Mutating a minibinder against a HAD-IA family hydrolase

The target is a HAD-IA family hydrolase from a Dependentiae bacterium.

Target sequence: MHQIFSFVFDMGNVLFTRDVVVDTDGAPKVTFTPLDEGIALLKECHALSEQQGSLLLACTNLKKQELILLKELFPETIALFKGIVAPDVALSKKPDAAIFQYMLATYDLIAHRTLFFDDDIRNIEAARLAGLRGIQVVDFAQVRKEMKRHIPDFALR

Starting binder sequence: NIPEIKERIRNAEFAKGLFEAKLEEEKKQDSKESKEMQKLASEHIKFFEEKKKRLTAELKKKEAEAQ

A model of the two together, with the target as the first chain:
Amino acid sequence: MHQIFSFVFDMGNVLFTRDVVVDTDGAPKVTFTPLDEGIALLKECHALSEQQGSLLLACTNLKKQELILLKELFPETIALFKGIVAPDVALSKKPDAAIFQYMLATYDLIAHRTLFFDDDIRNIEAARLAGLRGIQVVDFAQVRKEMKRHIPDFALR
Amino acid sequence: NIPEIKERIRNAEFAKGLFEAKLEEEKKQDSKESKEMQKLASEHIKFFEEKKKRLTAELKKKEAEAQ
């Protein structure tokens, strides 16, 4: 198979769990907890994207203020992305076709050479309709097995 | 290569069309939020039109080289 050039990650339930808690004044606050297995996969895809000269992107439904918080809390992880596609810039959100088309056009992606990781099957189905290769995140052993179907020598480098 | 440049052109044209539709939808509303959305949609339309022009010139060049 000719190489897969780019990788796109959801953030919620792939790289971070997102929780809403109520602070001392009764206002809701968003918190994030990293998912170590997701971040390990992200770092491996980053290394491969650098080796191949391709892109590592995020495609998330997080709001602008939540993204600002993530950048403050986890700057080294967020810095791995060449770009972040989100509703504030795409004017759309997953699973709408518009956010995937915005991403493809903005970053000059070739859809069938783009892997997309998301825990929500509705988002995976929408990405596949846009021509991307979707891998649903159920657990990370399953994800790595599916990646080898697209990149047979993944993690052997 | 030529097929990939053609795909990028199609992607740019399709994205432009989506934001043109978004712009027309937001014009039906008269709110500060809708005005902001109109501005952002217009910026995207301009961005993808310029990208399409650049890719079209690249395609023409590649097609001439393949002759």

All structures and outcomes here are computed predictions, with no experimental confirmation.

The first design carries L40Y, in the binder's second helix, where the leucine rests against target L91. Predicted binding strength is higher than for the starting sequence, so this design becomes the reference on which further mutations are made. The tyrosine keeps the L91 contact, lies against target V89 and hydrogen bonds to its backbone. Binder H44 gives up its own bond to that backbone and its contact with target Y102, and binder F19 leaves target A90. The longer side chain may cover this hydrophobic patch well enough to outweigh those losses.

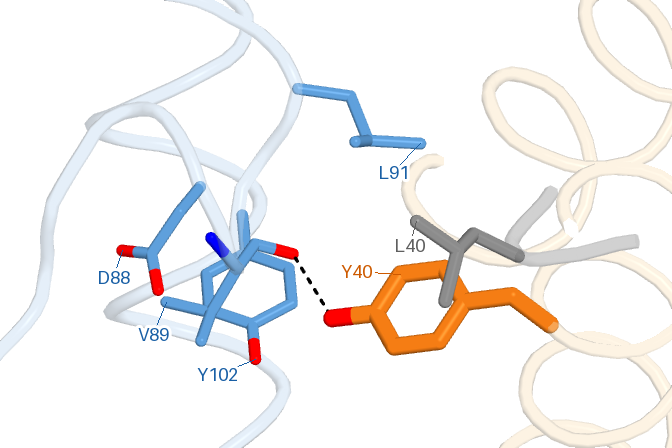
L40Y, with the old side chain in gray, the new one in orange, and target D88, V89, L91 and Y102 in blue. Throughout, dashed lines are the polar contacts of just the one model drawn; some don't hold up in repeat predictions, and the text doesn't count them.

R8K alters an arginine in the first helix that hydrogen bonds to the backbone of target D108, touches I110 and sits near the target's R113. Modelled binding is enhanced, and the mutant becomes the reference. Lysine lies against D108 and I110 without the backbone bond. It is still positive, but no longer comes close to R113, so relief of repulsion between like charges is a plausible reason for the gain.

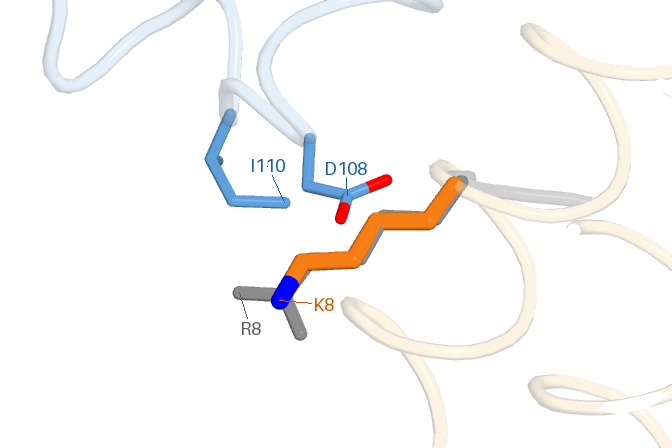
R8K beside target D108 and I110.

E4D shortens a binder glutamate that contacts target I110 and forms a salt bridge with target R113. This is predicted to be a neutral change for binding, and the reference keeps E4. Aspartate makes both interactions too, while binder N11 picks up target L104. The negative charge probably matters more here than the length of the side chain carrying it.

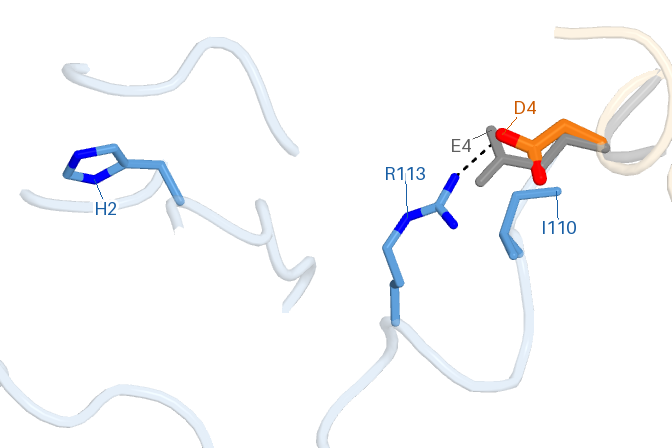
E4D with target H2, I110 and R113.

L18S puts a small polar residue in the first helix, where the leucine leans on target A98. Computed binding strength seems level with the reference, which stays as it is. Serine only grazes A98, and binder N11 again gains target L104. The leucine's contact appears to contribute little.

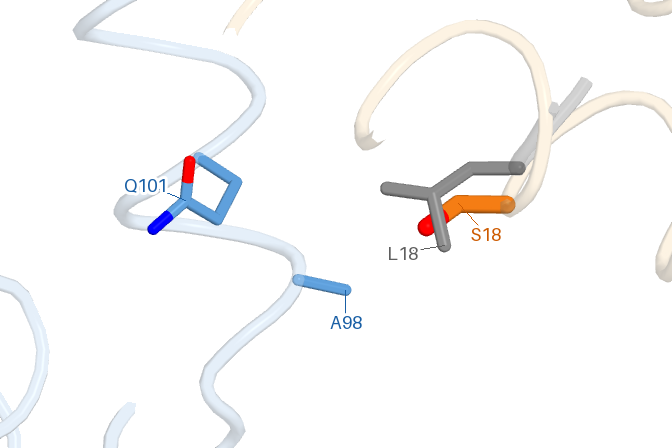
L18S near target A98 and Q101.

L18M exchanges the same leucine, next to target A98, for a longer and more flexible hydrophobic residue. Predicted binding is preserved, and the mutation is not adopted. Methionine meets A98 as leucine does and finds no further partner, which may be why its reach brings nothing.

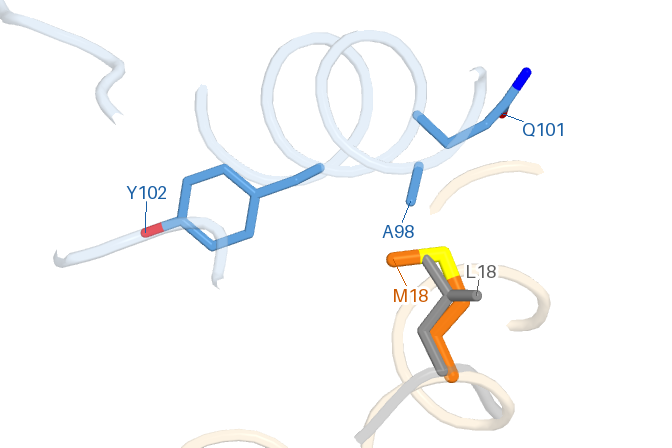
L18M with target A98, Q101 and Y102.

K8H replaces the binder lysine lying along target D108 and I110. In the prediction this is a large setback for binding, so K8 stays. Histidine touches the same residues, while binder K51 loses its close fit against D108 and bonds to the backbone of target A105. These contacts hardly explain so large a drop. Perhaps a short, mostly uncharged ring suits the acidic D108 less well than a flexible, positive chain.

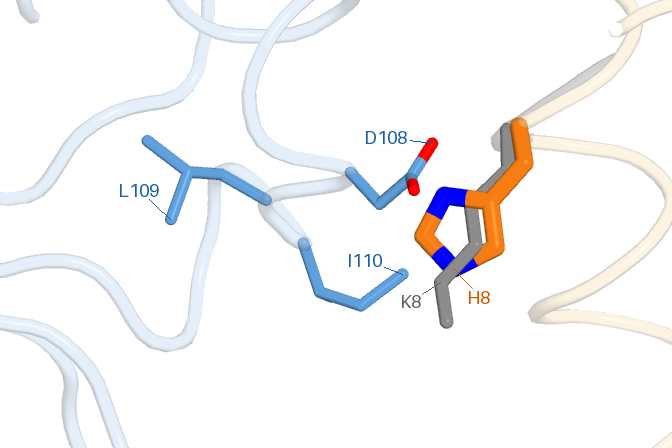
K8H alongside target D108, L109 and I110.

A15Q enlarges an alanine in the first helix that just brushes target Q101 and A105. Expected binding strength is lower than for the reference, and the alanine is retained. Glutamine hydrogen bonds to the backbone of Q101 and contacts target Y102 and A105, and binder H44 and F47 also gain contacts. However, binder E7 loses its bond to target A111, and binder L18 and F19 part from target A98 and L91, respectively. The extra bulk seems to shift how the helix sits, showing that new local contacts can have a cost elsewhere.

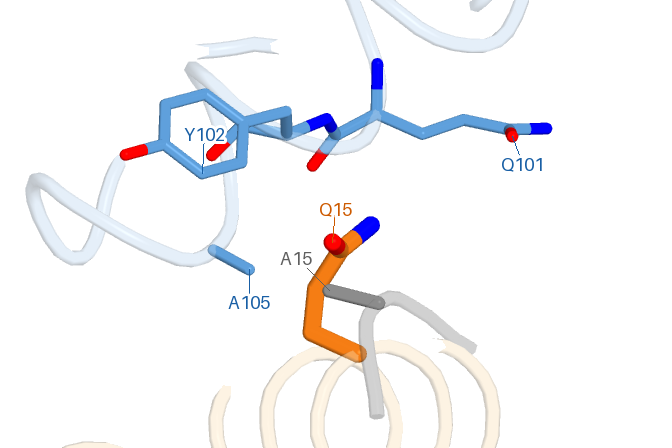
A15Q among target Q101, Y102 and A105.

K22D reverses the charge of a first-helix lysine that rests on target L91. Modelled binding is greatly diminished, and the mutation is dropped. Aspartate scarcely reaches L91. Lysine has a run of hydrocarbon below its charged tip that can cover a leucine, and a short carboxylate is probably a poor substitute beside this nonpolar surface.

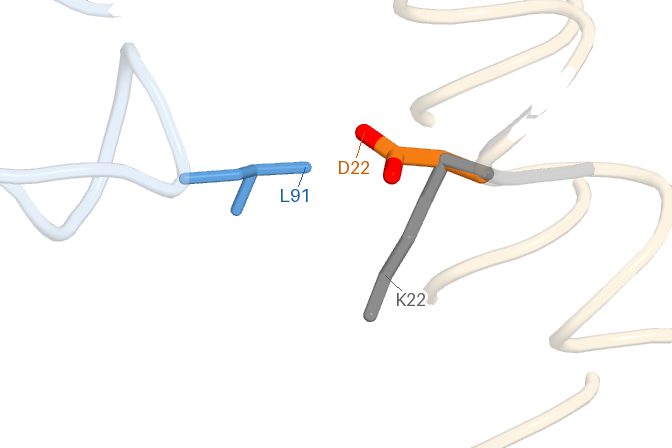
K22D next to target L91.

E7Q removes the charge from a binder glutamate that sits against target I110 and hydrogen bonds to the backbone of A111. The change is a predicted setback for binding, so the reference keeps E7. Although similar in size, glutamine holds no lasting contact with the target. A carboxylate accepts a hydrogen bond from a backbone NH more strongly than an amide does, which may be what anchors the glutamate.

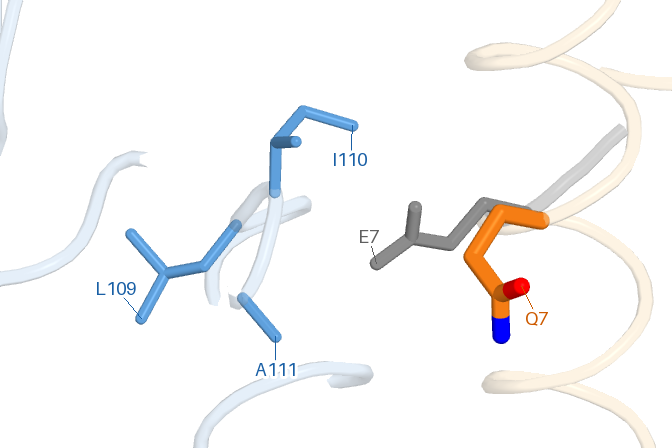
E7Q with target L109, I110 and A111.

K51S trims a second-helix lysine that lies against target D108 and forms a salt bridge with it. Predicted binding strength is about that of the reference, which is unchanged. Serine has no stable partner on the target, so the bridge appears dispensable. Surface salt bridges often yield little, because both charges are already well served by water.

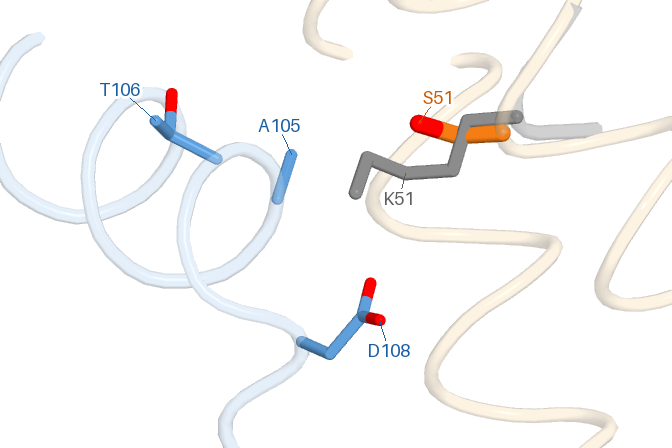
K51S near target A105, T106 and D108.

F14T replaces an aromatic ring in the first helix that contacts target Q101. Computed binding is enhanced, and T14 joins Y40 and K8 in the reference. Threonine still meets Q101, and binder N11 now reaches target L104. A small polar residue may be a better neighbor for glutamine than a bulky ring. The N11 contact is unlikely to be the whole reason, since it also appears with E4D and L18S without any benefit.

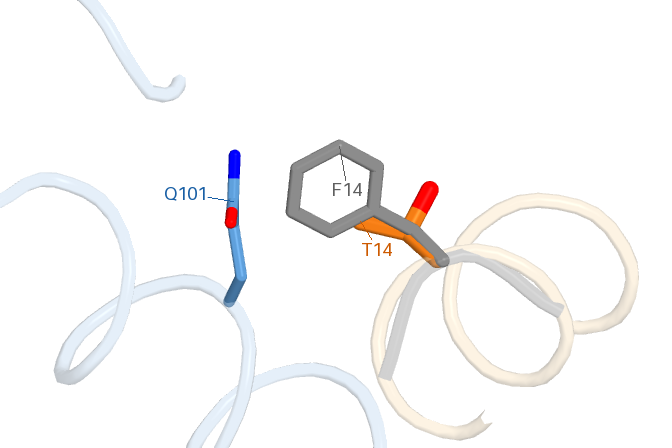
F14T beside target Q101.

L55A cuts back a second-helix leucine that only skims target D108. It is a neutral change for predicted binding and is not carried forward. Alanine makes no persistent contact, while binder F47 and K51 settle against target T106, with K51 bonding to its backbone and easing away from D108. Position 55 seems peripheral to the interface.

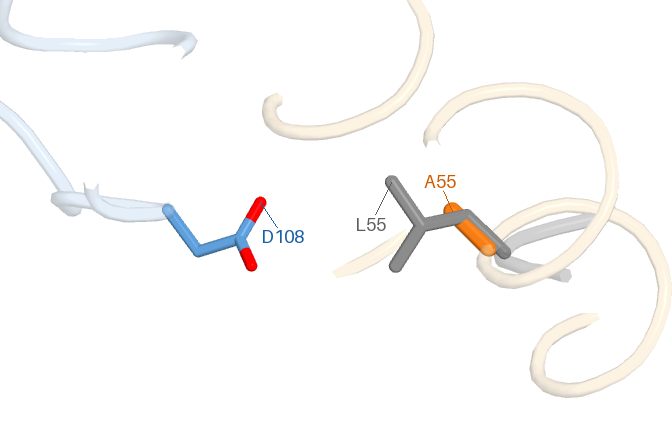
L55A with target D108.

K8D puts a negative charge in place of the binder lysine that touches target D108 and I110. Expected binding strength is far lower than for the reference, and K8 remains. The binder cannot be placed on the target with confidence, so there are no new contacts to interpret. Repulsion from D108 is a reasonable guess, and together with K8H the result suggests a need for a long, positive side chain.

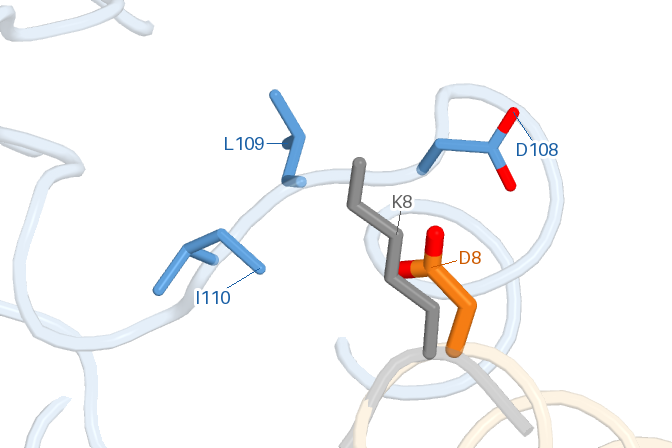
K8D with target D108, L109 and I110.

L18F brings an aromatic ring to the binder position where leucine contacts target A98. Modelled binding is preserved, and the reference keeps its leucine. Phenylalanine spans both A98 and target L91, yet the added contact brings no clear advantage. With serine and methionine also tolerated, this position seems to have little influence.

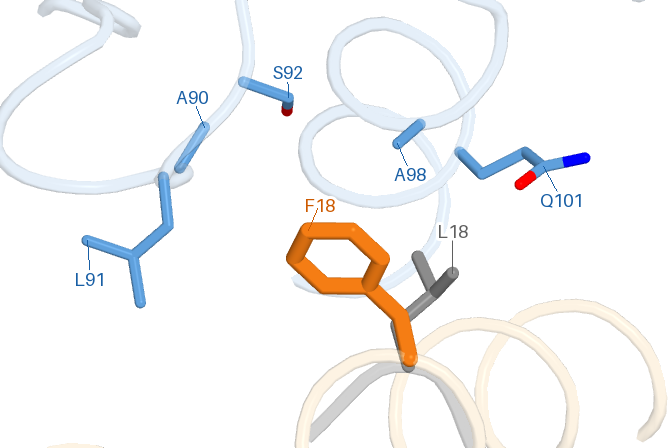
L18F among target A90, L91, S92, A98 and Q101.

E4D is now made in the reference containing T14, where the glutamate still touches target I110 and pairs with R113. The mutation is again predicted to be neutral for binding, and E4 stays. Aspartate retains the contact and the salt bridge, supporting the idea that either acid serves.

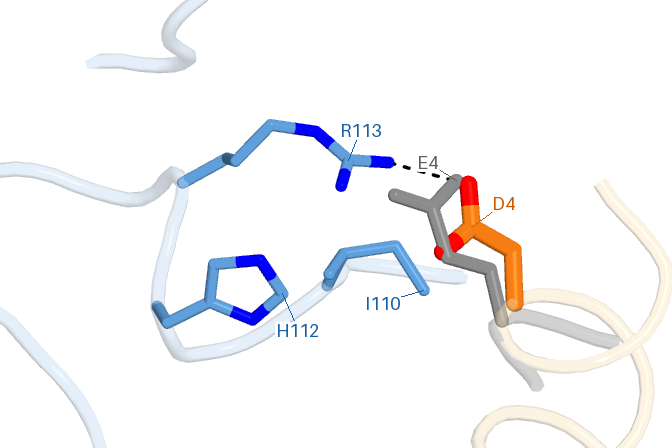
E4D near target I110, H112 and R113.

K51H changes the binder lysine that forms the salt bridge with target D108. Computed binding strength seems level with the reference, so the lysine is kept. Histidine sits against D108 and hydrogen bonds to it. As with serine, a full positive charge appears unnecessary here.

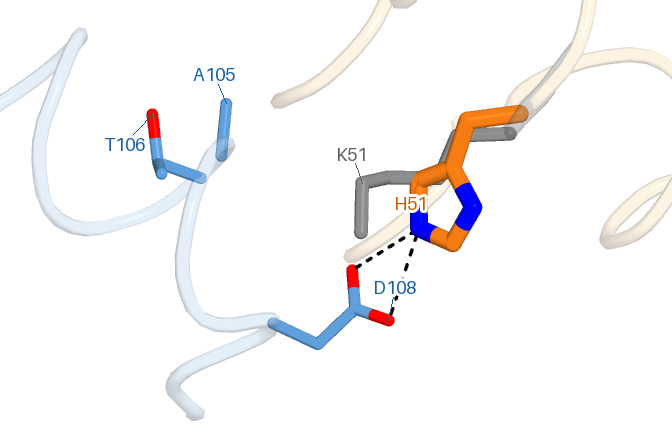
K51H beside target A105, T106 and D108.

Y40M replaces the binder tyrosine that covers target V89 and L91 and bonds to the V89 backbone. Predicted binding is preserved, and Y40 remains in the reference. Methionine contacts only L91, but binder H44 recovers its bond to the V89 backbone. Binder F19 and L18 gain target A90 and Q101, respectively, while binder K22 loses L91. The tyrosine's hydrogen bond therefore looks replaceable, perhaps because its neighbors compensate.

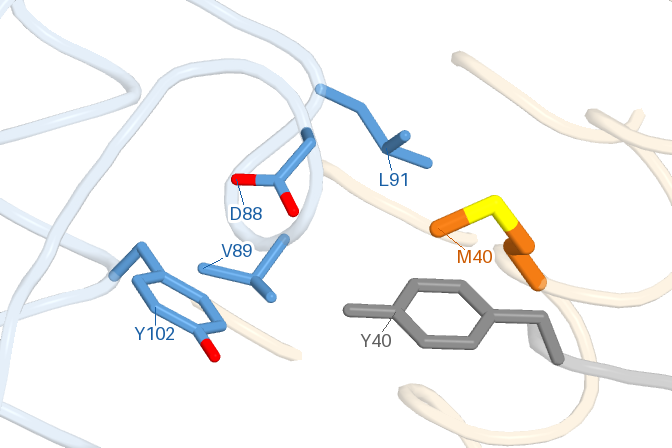
Y40M with target D88, V89, L91 and Y102.

K51I places a branched hydrophobic residue where the binder lysine pairs with target D108. This is a large setback for modelled binding, and it is discarded. Isoleucine makes only glancing contact with target A105. Binder K8 forms a salt bridge with D108 and binder F47 meets target T106, while binder N11 loses target L104. Losing the lysine's bridge cannot by itself explain the drop, since serine is tolerated. A rigid, nonpolar side chain that branches near the backbone may instead fit poorly in these polar surroundings.

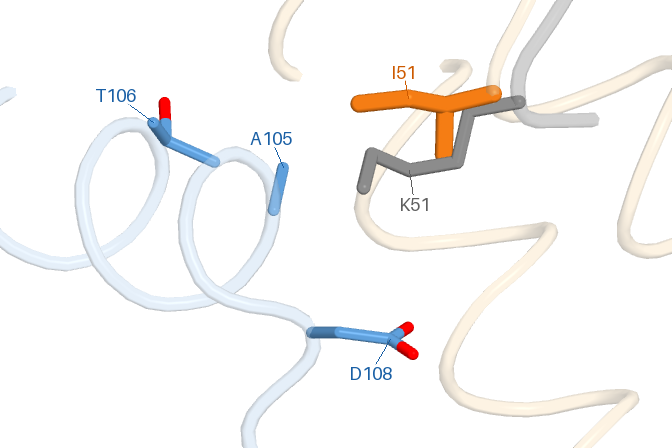
K51I near target A105, T106 and D108.

The best design overall combines R8K, F14T and L40Y. Its predicted binding is far better than that of the starting binder, and its interface is modelled with confidence.

Final binder sequence: NIPEIKEKIRNAETAKGLFEAKLEEEKKQDSKESKEMQKYASEHIKFFEEKKKRLTAELKKKEAEAQ

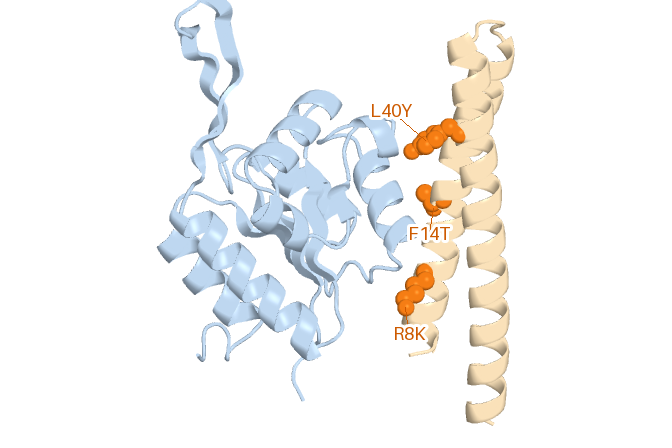
The final complex, with the target in pale blue, the binder in pale orange, and the side chains from R8K, F14T and L40Y as orange spheres.

The predictions favor a binder that matches the target loop from D108 to R113 with well-placed charges. Binder position 8 does best with lysine, position 7 favors a glutamate that can bond to the backbone of target A111, and position 4 accepts either acid opposite target R113. Against the target helix bearing Q101 and A105, the smaller residues tested do better, with threonine at binder position 14 and alanine at 15. Around target V89 and L91, the preference is for long side chains with nonpolar surface, namely tyrosine or methionine at binder position 40 and lysine at 22. Binder N11, F19, M37 and F48 also line the interface, but their preferences are untested.

Binder position 18 tolerates varied side chains, 55 accepts alanine, and 51 accepts lysine, serine or histidine. The predictions weigh most heavily against histidine or aspartate at 8, aspartate at 22 and isoleucine at 51, and they also disfavor glutamine at 7 or 15.